# Shaping a helical minibinder to an anti-sigma factor antagonist

The target, an anti-sigma factor antagonist from an Acidobacteriota bacterium, or possibly one domain of it: MGLQISIRESADVTILDLQGKATIGVDGDLLSVQLKKLVAKGVRKLLLNLEDVTQLDSSGISAVVGTYVSLSRQGGSLKLLCPGGRVHDVLRVIRLADFIPTFENETQALASFRPQGYAAKP

The starting design, an 88-residue minibinder: NNESKKKYIRELIELIFKLIILAIETDDPHERIEYFEIIEFLLDFVEELVDDPEANEIIRQFKSKVKNLKRKFYKEVKKLEEEEEEEE

The site on the target was mostly helical. Ser58, Ser59 and Ser62 formed a polar patch, while Ile61, Val65, Val69, Val93, Ile94 and Phe99 offered hydrophobic surface, bordered by the charged Arg73, Arg95 and Asp98. The binder met this site with its first two helices and the loop between them.

Nothing was measured in a laboratory: every structure and outcome here was computed. Each round mutated the current lead, the best design up to that point, and was compared with it.

## The centre and charged edges of the site

Round 1 introduced L22M, which was predicted to be beneficial. In binder helix 1, Leu22 had only grazed the target's Ser62 and Gly66. The longer, more flexible methionine settled against Ser62, and the binder's Ile38 gained a contact with target Tyr68. Extra reach probably helped close the interface, and this variant became the current lead.

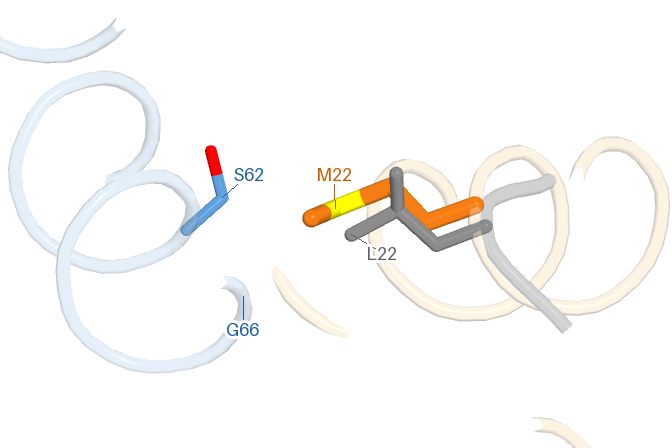
L22M beside target Ser62 and Gly66, with the old side chain in gray, the new in orange and target residues in blue. Here and below, any dashes link polar atoms that lie close in one sampled model; some don't hold up in repeat predictions, and the text doesn't count them.

In round 2, E31D made the modelled interaction far weaker and was discarded. Glu31, in binder helix 2, had rested against the target's Val69 and Arg73; with aspartate, no reliable complex was predicted. Both residues are acidic, so the missing methylene group suggested that reach mattered here.

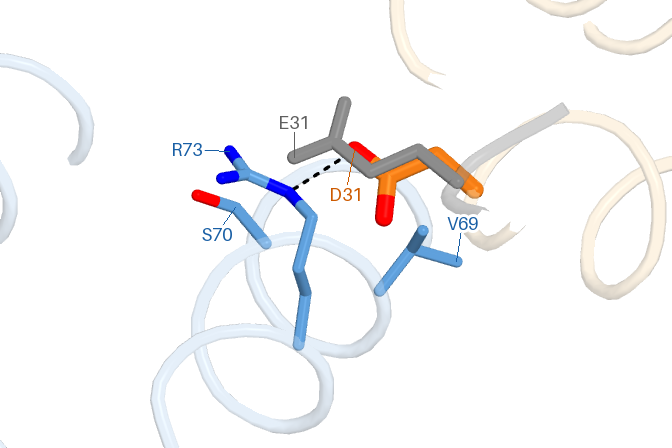
E31D with target Val69, Ser70 and Arg73.

F41H, in round 3, was predicted to boost binding and was carried forward. Phe41 of binder helix 2 had lain against the target's Arg95, Asp98 and Phe99. Histidine gave up Arg95, kept the other contacts and hydrogen-bonded to Asp98. A polar ring seemed to suit this boundary between charged and hydrophobic surface.

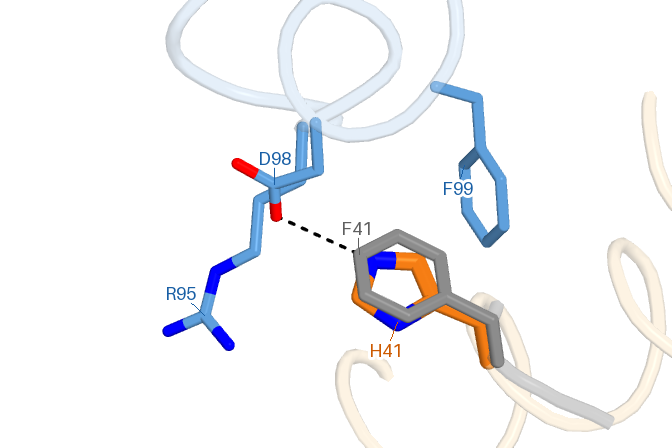
F41H with target Arg95, Asp98 and Phe99.

## The serine patch and the hydrophobic face

Round 4 tested L15V, a predicted loss that was not kept. Leu15 of binder helix 1 had covered the target's Ile61 and Ser62, whereas valine touched Ser58 and Ile61. The shorter side chain probably filled this space less well, and its β-branching is also less favorable in a helix.

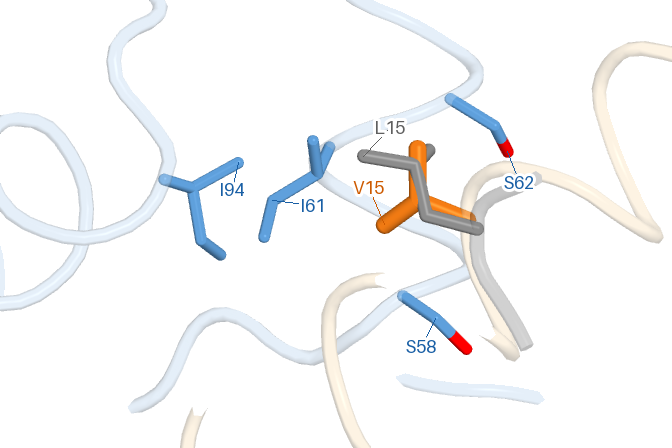
L15V with target Ser58, Ile61, Ser62 and Ile94.

The round 5 combination, L15S+K18Y+E48Q, was predicted to be severely damaging and was dropped. No dependable binding arrangement emerged. In the current lead, Leu15 packed against target Ile61 and Ser62, Lys18 lay across the serine patch with a hydrogen bond to Ser59, and Glu48 formed a salt bridge with Arg95. The mutations altered all these partnerships at once, so none could be blamed individually.

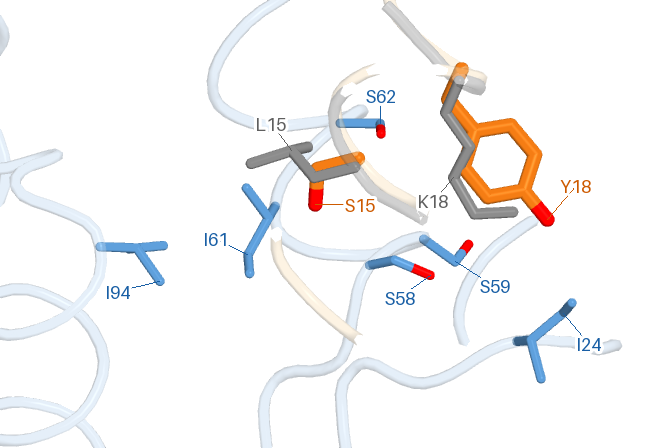
K18Y and L15S with target Ile24, Ser58, Ser59, Ile61, Ser62 and Ile94.

In round 6, E11P+H30F+Y35E was predicted to diminish binding, leaving the current lead in place. Proline, which tends to disrupt helices, lost the hydrogen bond from binder Glu11 to the backbone of target Ser58. Phe30 still touched target Arg73 but lacked histidine's hydrogen bond, and Glu35 kept tyrosine's contact with Val69 but not with Gly66.

Contacts shifted along binder helix 1 as well: Glu14 lost its hydrogen bond to target Ser58, and Lys5 came near the like-charged Arg95. Any of these changes could have contributed.

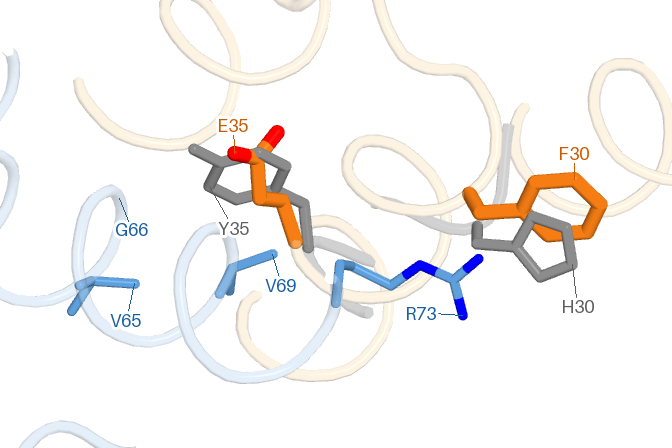
Y35E and H30F with target Val65, Gly66, Val69 and Arg73.

I38A brought a large predicted loss in round 7 and was rejected. Ile38, in binder helix 2, had nestled against the target's Tyr68 and Phe99, and the alanine variant yielded no convincing complex. A lone methyl group probably left too much space beside these aromatic rings.

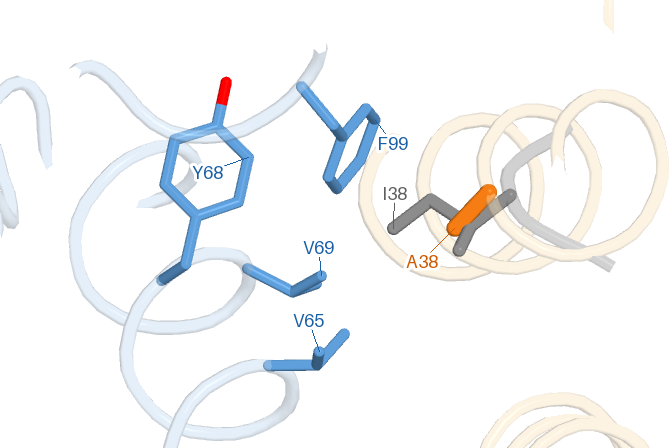
I38A with target Val65, Tyr68, Val69 and Phe99.

Round 8 tried E11L, which was predicted to be advantageous and gave the next current lead. Leucine exchanged the hydrogen bond between binder Glu11 and the backbone of target Ser58 for packing against Asp57, Ser58 and Ile61. The binder's Tyr8 also reached target Val90. Broader nonpolar contact, perhaps with the removal of a negative charge near Asp57, apparently outweighed the lost bond.

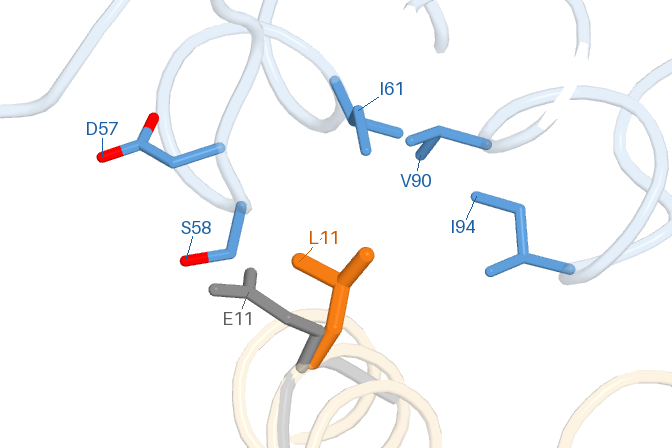
E11L with target Asp57, Ser58, Ile61, Val90 and Ile94.

## Contacts with Asp98, Ser62 and Arg73

With H41D in round 9, the modelled interaction became much weaker, and histidine was retained. The binder adopted a different placement, in which Asp41 merely brushed target Arg73 and the former contacts with Asp98 and Phe99 were gone. Repulsion from Asp98 was a plausible cause, together with the loss of the ring that phenylalanine and histidine had both supplied.

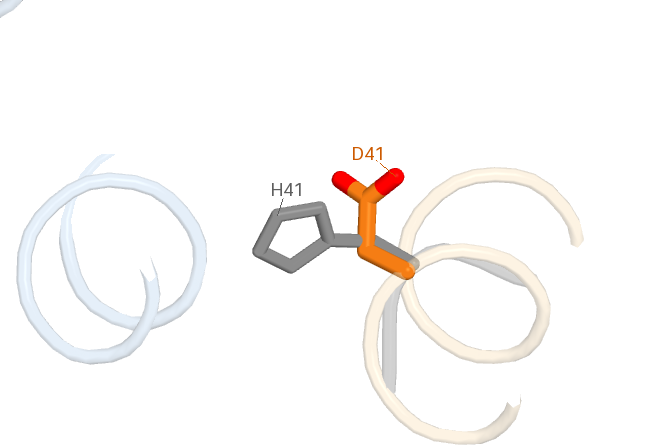
H41D with the old binder overlaid on the variant's placement, and no target residue close enough to be drawn.

Round 10 combined K18T+E31Y+E34N, which was predicted to be strongly deleterious and was set aside. Binder Lys18 had covered the serine patch, Glu31 had touched target Val69 and Arg73, and Glu34 had packed against Val69 while hydrogen-bonding to Tyr68. The variant could not be placed with confidence. Round 2 made position 31 a suspect, but these mutations were not separated.

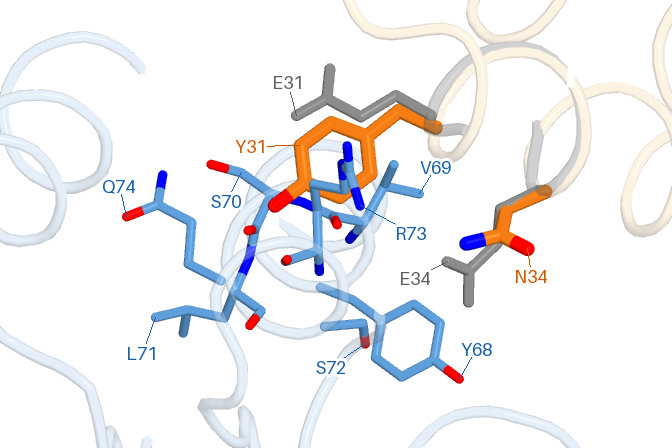
E31Y and E34N overlaid on the earlier design's placement, with target Tyr68, Val69, Ser70, Leu71, Ser72, Arg73 and Gln74.

E31L alone, in round 11, was predicted to diminish binding sharply and was not adopted. Leucine touched the target's Val69 and Arg73 just as glutamate had, so the contacts did not explain the result. Losing a negative charge beside the arginine may have been costly.

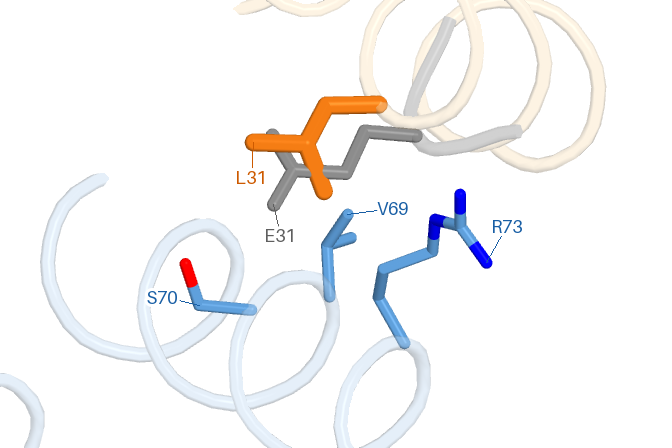
E31L with target Val69, Ser70 and Arg73.

In round 12, K7A+K18N+E34L produced a predicted gain and became the current lead. Binder position 7 had no persistent target contact before or after. Asn18 replaced lysine's spread across the serine patch with a hydrogen bond to Ser62. Leu34 lost glutamate's hydrogen bond to target Tyr68 but stayed against Val69. Pairing an amide with a hydroxyl, and leucine with valine, made chemical sense, although the benefit could be assigned only to the whole set.

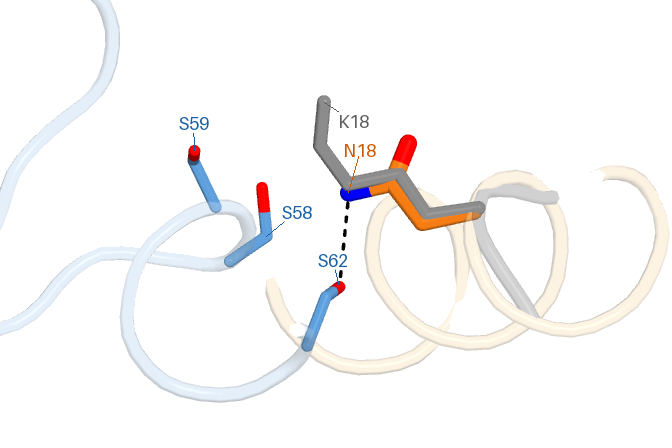
K18N with target Ser58, Ser59 and Ser62.

L34D+Y35F was predicted to be neutral in round 13, so the current lead stood. Phe35 covered the target's Gly66 and Val69 as tyrosine had, suggesting that the hydroxyl was dispensable. Asp34 kept the Val69 contact and formed a salt bridge with Arg73, but the binder's Asp28 lost its own bridge to that arginine, and Asn18 lost its hydrogen bond to Ser62. The gains and losses may have cancelled.

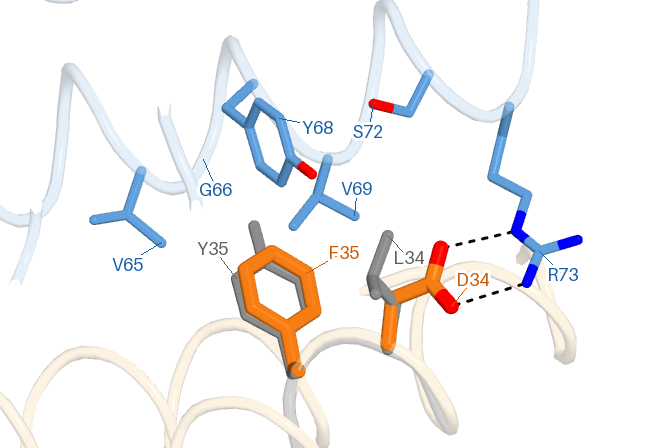
Y35F and L34D with target Val65, Gly66, Tyr68, Val69, Ser72 and Arg73.

## Around Ile94 and along helix 2

Round 14 tested L12I, which was predicted to be tolerated but offered no clear advantage and was not kept. Both side chains packed against the target's Ile94 from binder helix 1. This spot appeared to accept either shape of a medium-sized aliphatic residue.

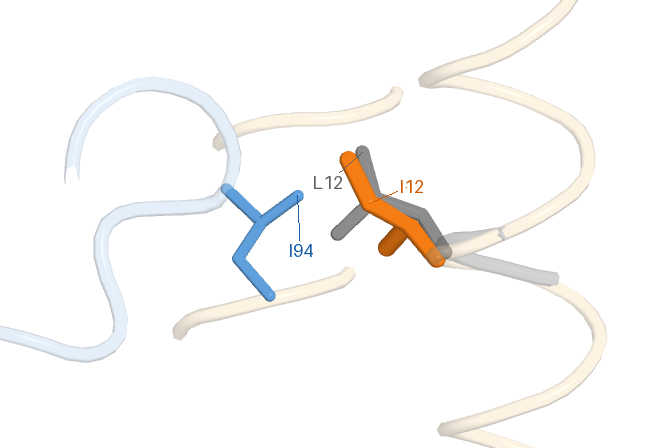
L12I with target Ile94.

In round 15, E31K weakened the modelled interaction, and glutamate stayed. Lysine preserved the contacts with target Val69 and Arg73 and added Ser70, but brought a positive charge next to the arginine. Its predicted loss was nevertheless smaller than those of aspartate and leucine. Together, the variants suggested that this position favored a long side chain with a polar tip, preferably an acidic one.

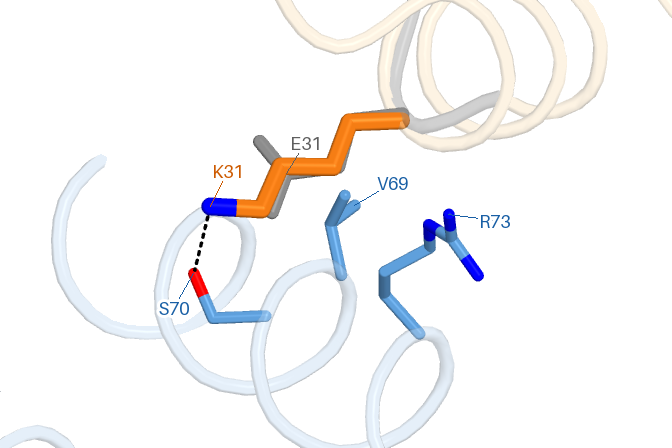
E31K with target Val69, Ser70 and Arg73.

Y35R, in round 16, was predicted to be highly damaging and was discarded. Arginine still touched the target's Val69 but lost Gly66, as glutamate had in round 6. Glycine's lack of a side chain leaves a shallow hollow on a helix, which a flat aromatic ring probably covered better than a flexible, charged chain.

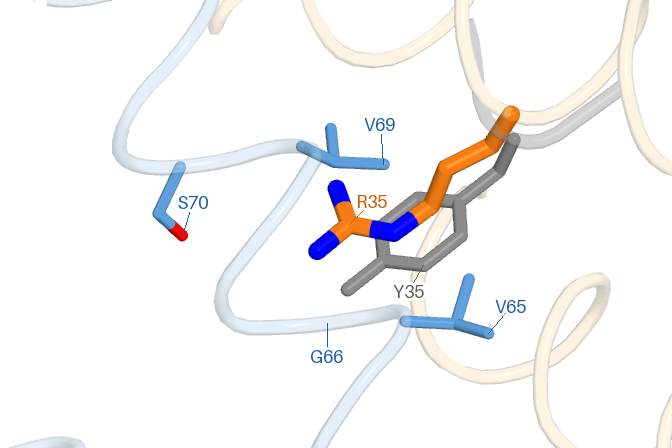
Y35R with target Val65, Gly66, Val69 and Ser70.

Round 17 paired I33G+F45L; the modelled interaction grew stronger, and both mutations were carried forward. Neither residue at binder position 33 made a stable target contact. Leu45 kept phenylalanine's packing against target Ile94 and Arg95 but let go of Val93. Elsewhere, binder Glu37 gained a contact with Phe99, while His30 lost its hydrogen bond to Arg73. Helix 2 may have settled differently, but the contacts gave no clear explanation, and neither mutation was tested alone.

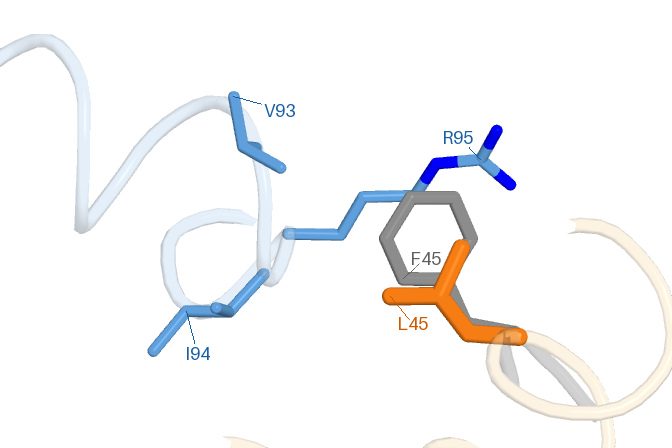
F45L with target Val93, Ile94 and Arg95.

E37K was predicted to be neutral in round 18 and was not retained. Either residue lay against the target's Phe99. Since reversing the charge mattered little, this contact probably relied on the methylene groups that the two side chains share.

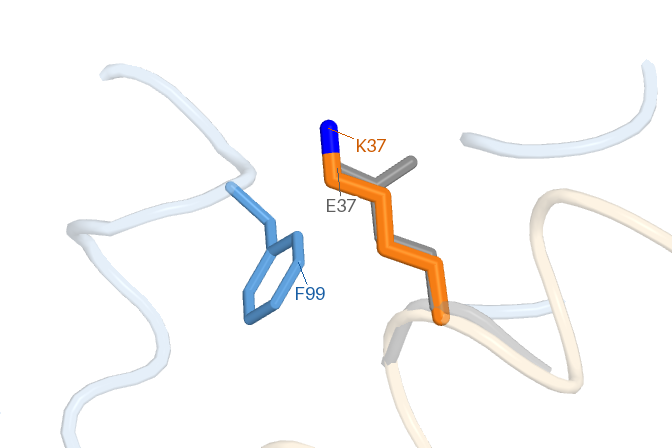
E37K with target Phe99.

In round 19, H30F+E82K left predicted binding about the same, and the current lead was unchanged. His30 no longer had a consistent target contact, whereas Phe30 touched Ser72 and Arg73, and binder Leu34 additionally reached Tyr68. Position 82, in binder helix 3, made no lasting target contact with either side chain. Additional contacts did not, in this case, bring a predicted gain.

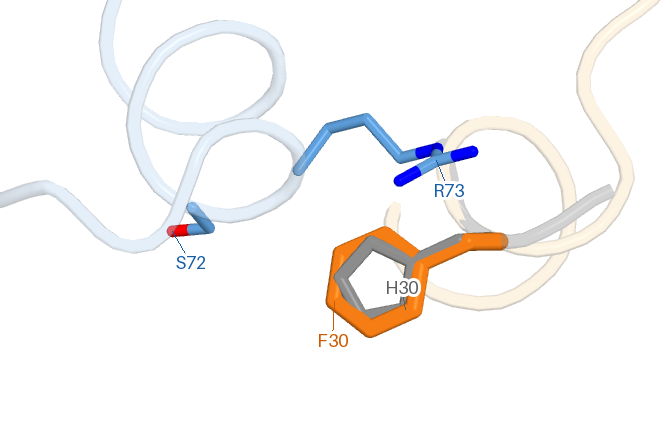
H30F with target Ser72 and Arg73.

## What this target wants from a binder

The best design overall came from round 17 and carried K7A+E11L+K18N+L22M+I33G+E34L+F41H+F45L. Its interface was confidently modelled, and its predicted binding was far better than that of the starting design.

Its sequence: NNESKKAYIRLLIELIFNLIIMAIETDDPHERGLYFEIIEHLLDLVEELVDDPEANEIIRQFKSKVKNLKRKFYKEVKKLEEEEEEEE

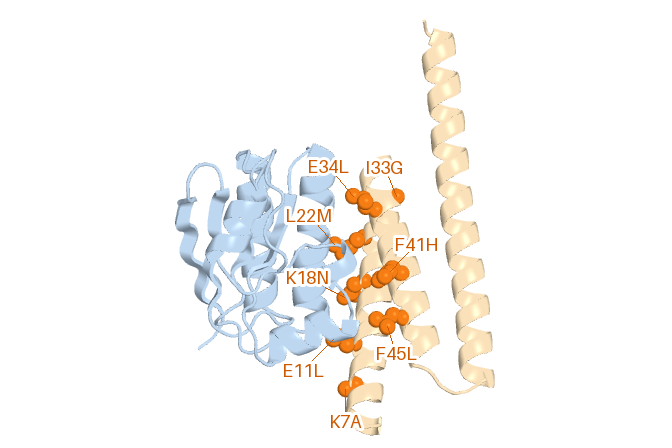
The whole final complex, with the target in pale blue, the binder in pale orange and side chains that differ from the start as orange spheres.

The predictions favored well-filled, nonpolar packing across the centre of the site. On binder helix 1, that meant leucines at 11 and 15 against target Ile61, leucine or isoleucine at 12 against Ile94, and methionine at 22 beside Ser62. On helix 2, it meant an aromatic ring at 35 over Gly66 and Val69, and a bulky hydrophobic residue at 38 against Tyr68 and Phe99.

At the edges, the predictions favored glutamate at binder position 31, which in the final model joined Asp28 in salt-bridging target Arg73, and histidine at 41 to hydrogen-bond with Asp98. Glu14 and Glu48 remained paired with target Ser58 and Arg95, though neither was tested alone. Asn18, Leu34 and Leu45 were supported only as parts of combinations, while position 37 accepted either charge.

The predictions argued against shrinking positions 15 or 38, placing a charged chain at 35, setting an acid at 41 opposite target Asp98, and shortening, neutralizing or reversing the charge of Glu31.